# Reading a minibinder interface with an anti-sigma factor antagonist

The target is the anti-sigma factor antagonist from Poribacteria bacterium.

Target sequence: MLMDDLVINERRIDGITVVELEGDLDAFTVQEVRCRLNEMIEEGINRIVLNFSKLRYINSTSIGVLVGRLRRIRERGGDMVLAELNPRVNRIITLVGGRRLFRIFDTERRAIEELSNLTGKGEMSGKTEDD

Starting binder: PSAKERREQEEADRAFDPYIALLLQIRLNPKLSGATKRKALELMIFAVKNPFTAEEYRAMHREAEKLQ

A model of the two together, with the target as the first chain:
């Protein structure tokens, strides 16, 4: 009986794409996120912050969709990271072992800094072949 | 990528997502052993690091169903 709504807000900040998800992420709402993330990946966007500050709920099906997008982004040398999880969302992400799959940050600002550091530090040095 | 490569990627994605969803359900099932849950996590980590074809993910999915 619950209304399953999801709003996707997108921003670009210094070559980093921030995707803010508001509402519930479940089997009824996740397809829109899947499609939009796939489009971003096809456009060459490979540094993404998923901001969960307005995300109230997530289930295992939806986590799986996000893991699939993570895989595609990492194949392209990028990363998709999570930020600002509430305690409920953090609990399910932790229970499934999501901290072994995703990098997770307390704030959007930290997530952006880390994705910028991945690109800027590596590209500035240019001599490290470890990435 | 070619139109064929995009179709193959989309097919792999459609097979990958249900496979991972099953492994996540195994992680959350209180009736399954810790060893089974650890195996599901290691399978997820492996699948994120290594690309497979749609048919391979479907076969992996069928094998993972046996863990339940």
């Amino acid at each position: 009986m619950l209304m399953d709504d999801l709003v996707i807000n997108e921003r670009r900040i210094d070559g980093i794409t921030v995707v803010e998800l508001e509402g519930d992420l479940d089997a009824f709402t996740v397809q829109e996120v899947r499609c939009r993330l796939n489009e971003m990946i096809e456009e060459g966007i490979n540094r993404i912050v998923l901001n969960f500050s307005k995300l109230r709920y997530i289930n295992s099906t939806s986590i799986g969709v996000l893991v699939g997008r993570l895989r595609r982004i990492r194949e392209r040398g990028g990363d998709m990271v999570l930020a600002e999880l509430n305690p409920r969302v953090n609990r399910i992400i932790t229970l499934v072992g999501g901290r072994r799959l995703f990098r997770i940050f307390d704030t959007e600002r930290r997530a952006i800094e880390e994705l910028s550091n991945l690109t800027g530090k590596g590209e500035m040095s240019g001599k490290t072949e470890d990435d | 990528p070619s139109a064929k490569e995009r179709r193959e990627q989309e097919e792999a994605d459609r097979a990958f997502d249900p496979y991972i969803a099953l492994l996540l359900q195994i992680r959350l099932n209180p009736k399954l052993s810790g060893a089974t849950k650890r195996k599901a996590l290691e399978l997820m980590i492996f699948a994120v690091k290594n690309p497979f074809t749609a048919e391979e993910y479907r076969a992996m999915h069928r094998e993972a169903e046996k863990l339940q």

All structures and binding outcomes here are computed predictions, with no experiment behind them.

## Helix 1 and the target's arginines

The first candidate, Q9R+D17N+L24A, is predicted to bind more tightly than the starting binder. R9 lies against target R72 despite their like charges, N17 trades salt bridges with target R34 and R69 for packing on G64 and V65, and the smaller A24 loses target I63. Binder Y57 gains a hydrogen bond to target R71. These mixed changes do not clearly explain the gain. This becomes the template, the design on which further mutations are made.

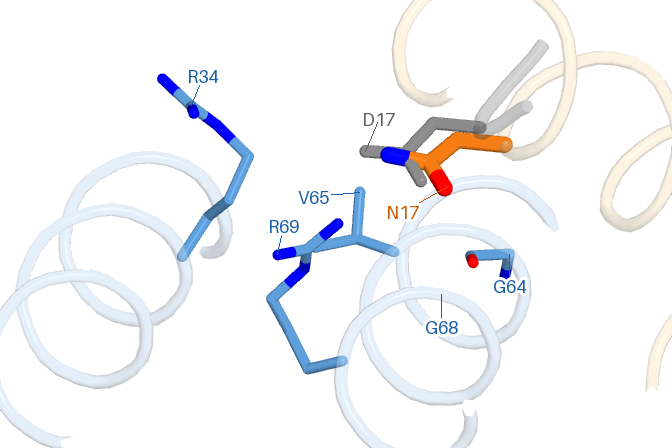
D17N near target R34, G64, V65 and R69, with the old side chain gray, the new one orange and target residues blue. Dashes in these pictures mark polar contacts in a single prediction; some don't hold up in repeat predictions, and the text doesn't count them.

With D13E+F16I+R27L, the modelled interface deteriorates sharply. E13 keeps a salt bridge to target R72 but loses R69, and I16 only grazes the surface the phenyl ring covered. Leucine at 27 cannot reproduce arginine's hydrogen bonds to the backbone of target L95 and V96. Any of these losses could matter, and the template stays.

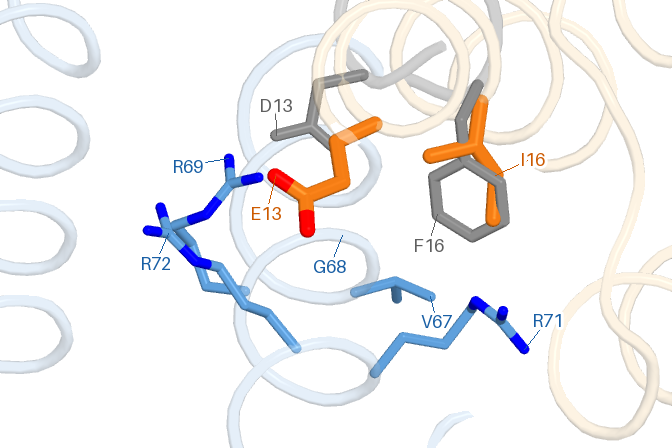
D13E+F16I beside target V67, G68, R69, R71 and R72.

N17D+P18Q is predicted to stabilize the complex. The restored aspartate regains salt bridges to target R34 and R69 while still resting on G64 and V65, and binder E10 also pairs with target R34. Position 18 makes no lasting contact before or after, so the recovered charge is the likelier cause, though it is not isolated. Both mutations enter the template.

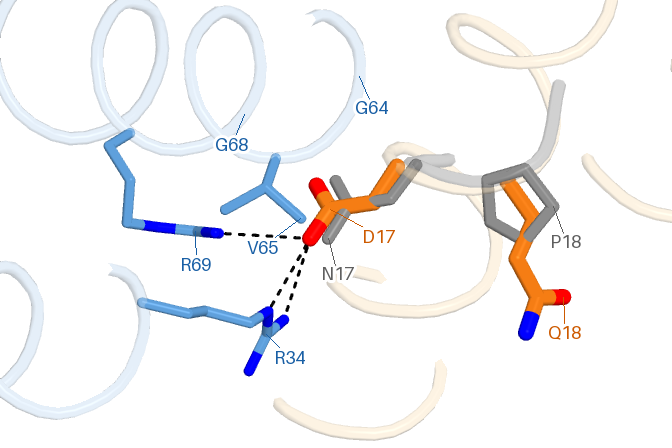
N17D+P18Q with target R34, G64, V65 and R69.

## Helix 2 and the charged rim

E10Q+M44W+I45L is computed to be unfavorable and is set aside. W44 spreads over target I63, V67, V96 and L101, and L45 also reaches L101. However, Q10 gives up the salt bridge to target R34, and binder D13 loses its pairing with target R72. More hydrophobic contact does not guarantee a better interface.

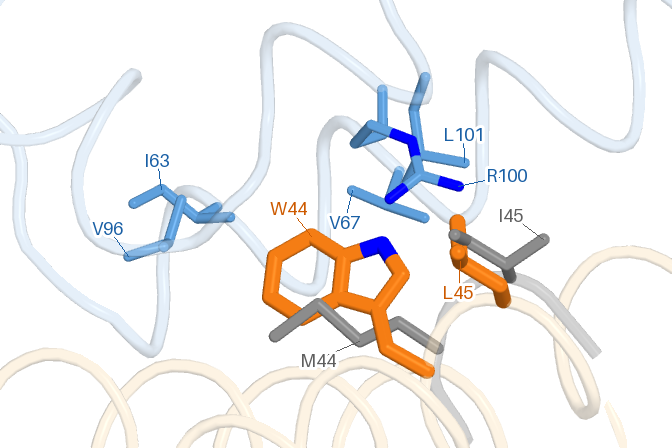
M44W+I45L against target I63, V67, V96, R100 and L101.

R14E+H61Y leaves predicted binding about the same and is not adopted. E14 removes a positive charge beside target R34 but also loses the packing there, so the effects may cancel. Binder position 61 has no steady target contact with either side chain.

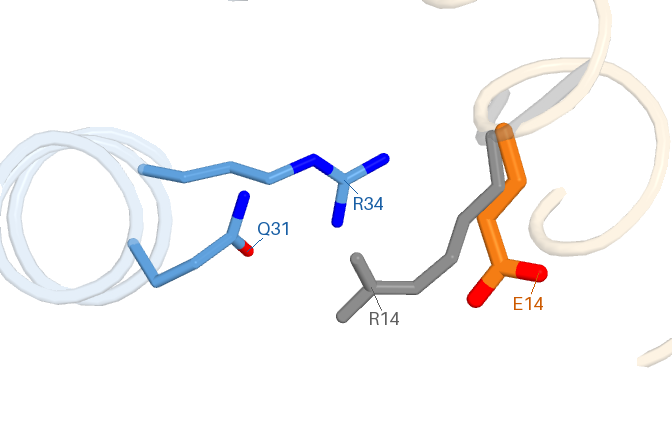
R14E near target Q31 and R34.

## Along helix 1 and out to the loop

D13Y+R27Y is predicted to bind far more weakly than the template. Y13 rests against target R72 but cannot replace aspartate's salt bridges to R71 and R72. Y27 still hydrogen-bonds to the target backbone at L95, but no longer at V96. Lost polar contacts at either site could be responsible, and neither tyrosine is kept.

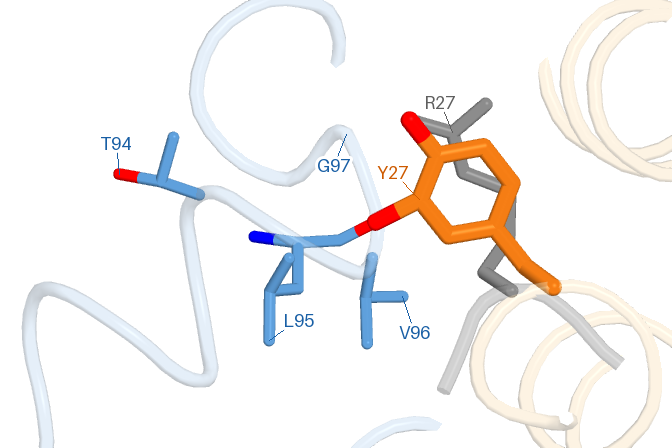
R27Y beside target T94, L95, V96 and G97.

I45T+P51R is predicted to be harmless, without enough benefit to change the template. T45 largely withdraws from target R100. In the binder's loop, R51 forms a salt bridge with target E75 but also approaches target R71, where repulsion may offset the attraction.

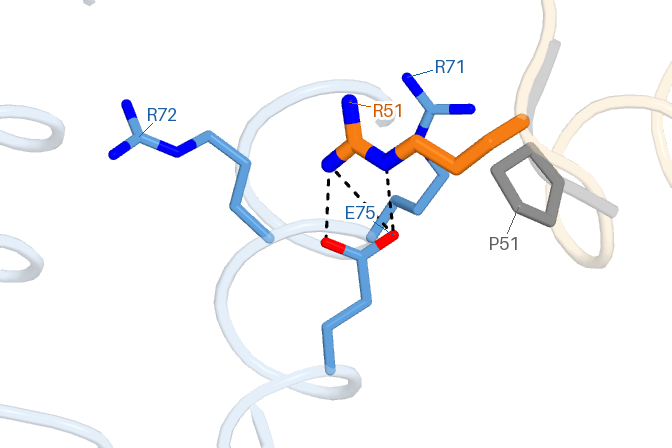
P51R with target R71, R72 and E75.

## The middle of the binding face

D17N+A21E+M44L is predicted to destabilize the complex greatly and is dropped. E21 gains a hydrogen bond to target T61, while L44, like the methionine, makes only glancing contact. N17 forfeits the salt bridges to target R34 and R69, and binder E10 and R14 also let go of R34. The first candidate improved while carrying D17N, so its cost may depend on the accompanying mutations.

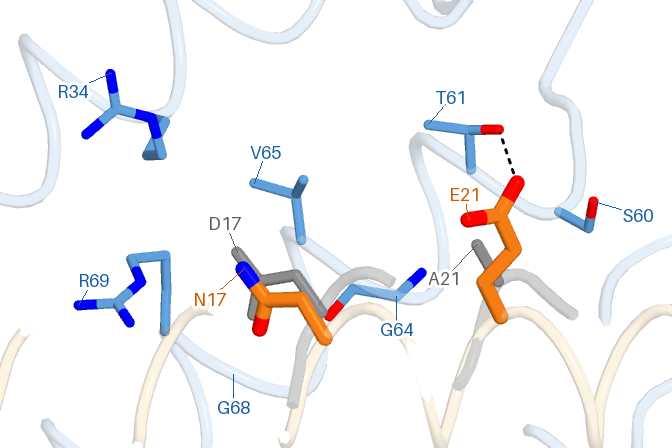
D17N+A21E near target R34, S60, T61, G64 and R69.

The modelled interface deteriorates with F16H+D17E+V48E, leaving the template in place. E17 preserves the salt bridges to target R34 and R69, but H16 loses the packing on target G68. E48 presses against target R71 and L101, putting a charge beside a hydrophobic side chain. Poorer ring packing or that charge could contribute, as could the longer acid at 17.

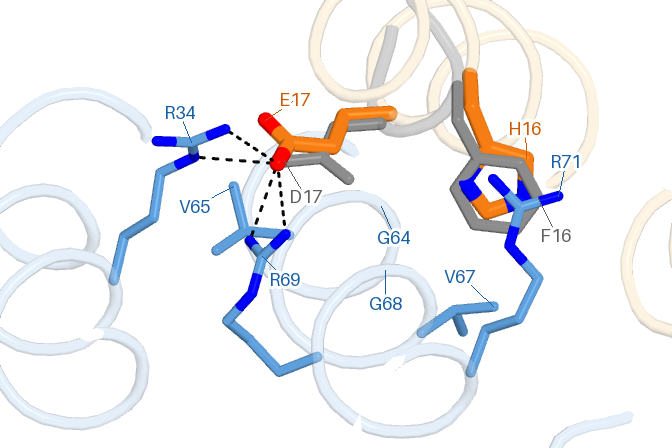
F16H+D17E with target R34, V67, G68, R69 and R71.

D17N+R27E+I45A is computed to be strongly unfavorable and is not kept. N17 again lacks the salt bridges, and A45 no longer reaches target R100. E27 still touches target V96, but its carboxylate cannot donate hydrogen bonds to backbone carbonyls as arginine can. The damage may be spread across all these sites.

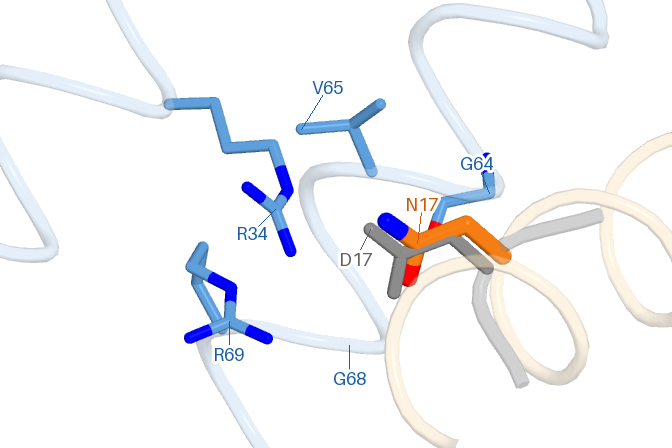
D17N beside target R34, G64, V65 and R69.

D17Y+A24L+A47R is predicted to be very harmful and is discarded. Tyrosine removes the charge that paired with target R34 and R69, and every mutation adds bulk. The binder cannot be placed reliably on the target, however, so there are no new contacts to explain the result.

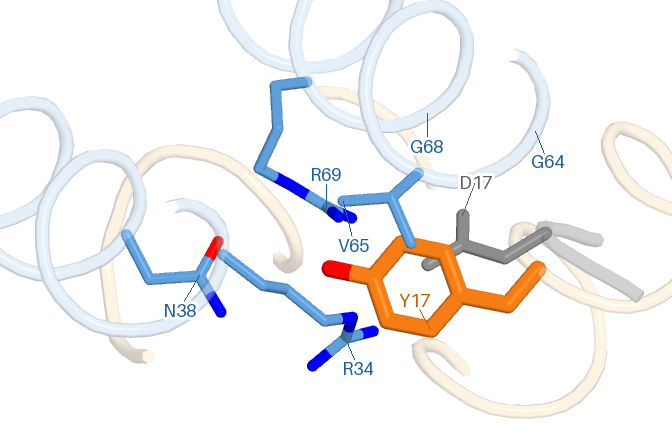
D17Y laid onto the template's pose, near target R34, N38, V65 and R69.

For F16W+D17Y, predicted binding is much weaker, and the template stands. W16 covers target V67, G68 and R71 just as phenylalanine does. Y17 keeps the packing on target G64 and V65 but has no salt bridges. This points toward position 17, although a cost from the larger ring at 16 cannot be excluded.

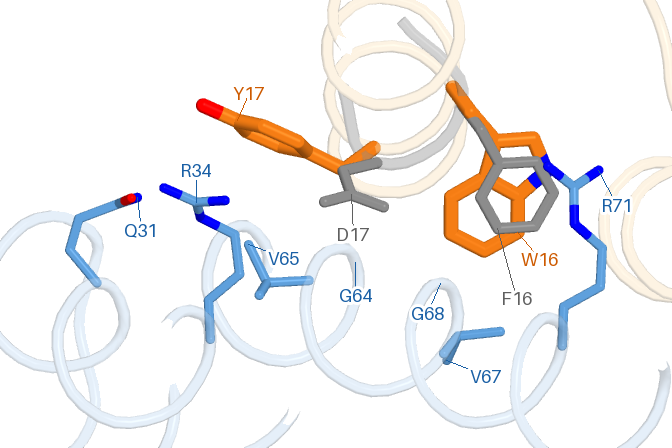
F16W+D17Y against target R34, G64, V65, V67, G68 and R71.

## Hydrophobic contacts and their polar edges

R14D+I20M+I45V is computed to be roughly neutral and is not carried forward. M20 and V45 keep their predecessors' target partners, G64 and V67 for the former and R100 for the latter. D14 gains a salt bridge to target R34 as binder E10 loses its own, suggesting that one acid simply replaces another.

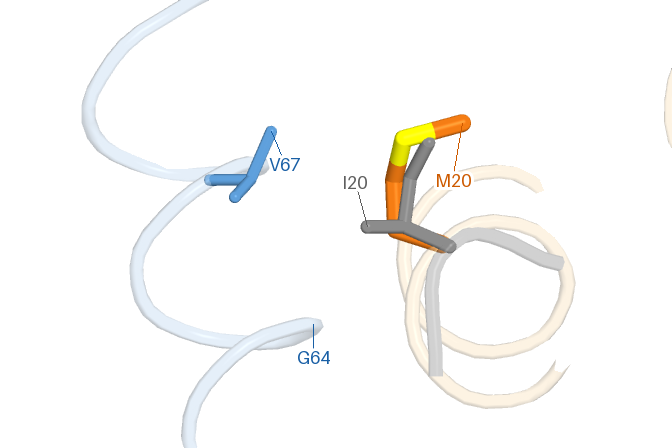
I20M beside target G64 and V67.

E10R+A24L+V48I is predicted to bind more weakly, so the template is retained. R10 abandons the salt bridge to target R34. L24 reaches the same target residues as alanine, while I48 fits more closely against target V67, R71 and L101. Binder D17 loses its packing on target G64 and V65, perhaps because the added bulk shifts helix 1.

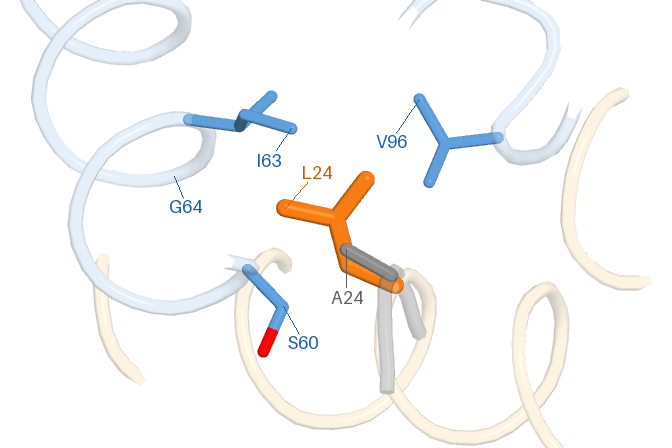
A24L with target S60, I63, G64 and V96.

R9G+Q25M leaves the modelled interface about as good as before and is not adopted. G9 loses both an attraction to target E75 and a repulsion from target R72, which may balance. M25, like the glutamine, merely brushes target S60.

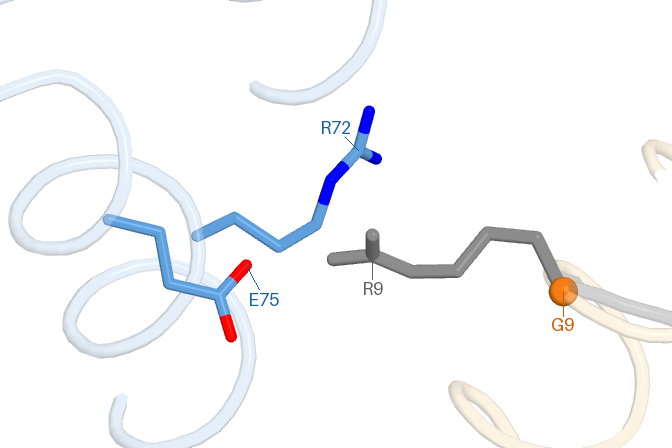
R9G near target R72 and E75.

R27A+L28V+M44Q is predicted to destabilize the complex severely and is rejected. A27 loses the hydrogen bonds to the backbone of target L95 and V96, and the shorter V28 no longer reaches target I92. Q44 makes its own hydrogen bond to the V96 backbone, apparently without making up the difference.

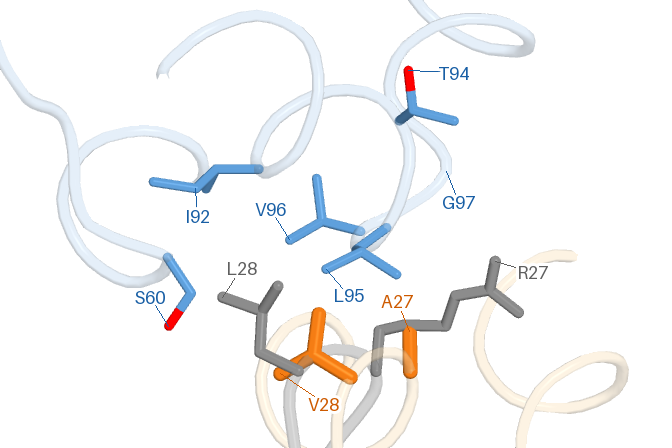
R27A+L28V beside target I92, L95 and V96.

## What this target wants

The best design comes from the third candidate. It differs from the start by Q9R+P18Q+L24A and is predicted to bind far more tightly.

Final binder: PSAKERREREEADRAFDQYIALLAQIRLNPKLSGATKRKALELMIFAVKNPFTAEEYRAMHREAEKLQ

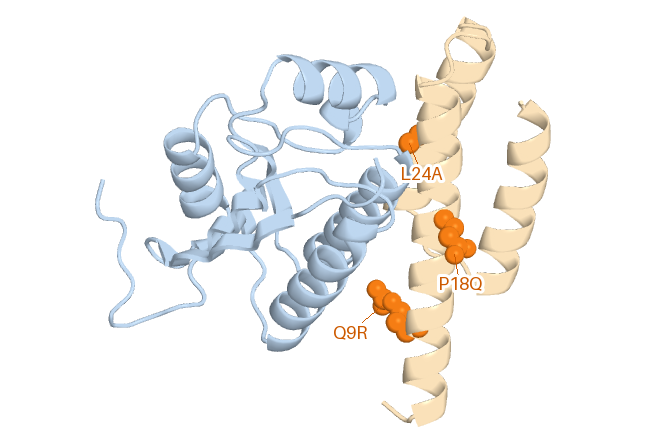
The final complex, with the target pale blue, the binder pale orange and side chains that differ from the start as orange spheres.

The predictions favor an interface carried mainly by binder helix 1, with acids facing the target's arginines: D17 between R34 and R69, E10 at R34, and D13 at R71 and R72. They also favor arginine at binder position 27, donating hydrogen bonds to the backbone of target L95 and V96. Every candidate that replaces it fares far worse, though always alongside other mutations.

The preferred nonpolar face puts binder F16 and I20 over target G64, V67 and G68, a small A24 by target S60 and I63, and L28 against target I92, L95 and V96. Binder L41 and I45 add packing on target R100, while binder positions 9, 14, 25, 45, 51 and 61 appear tolerant.

The predictions argue against tyrosine at 17, removing the acids at 10 and 13, and smaller side chains at 16 or 27. Extra bulk at 24, 44 or 48 brings no computed gain in the combinations tried, so preserving the polar contacts looks like the better priority.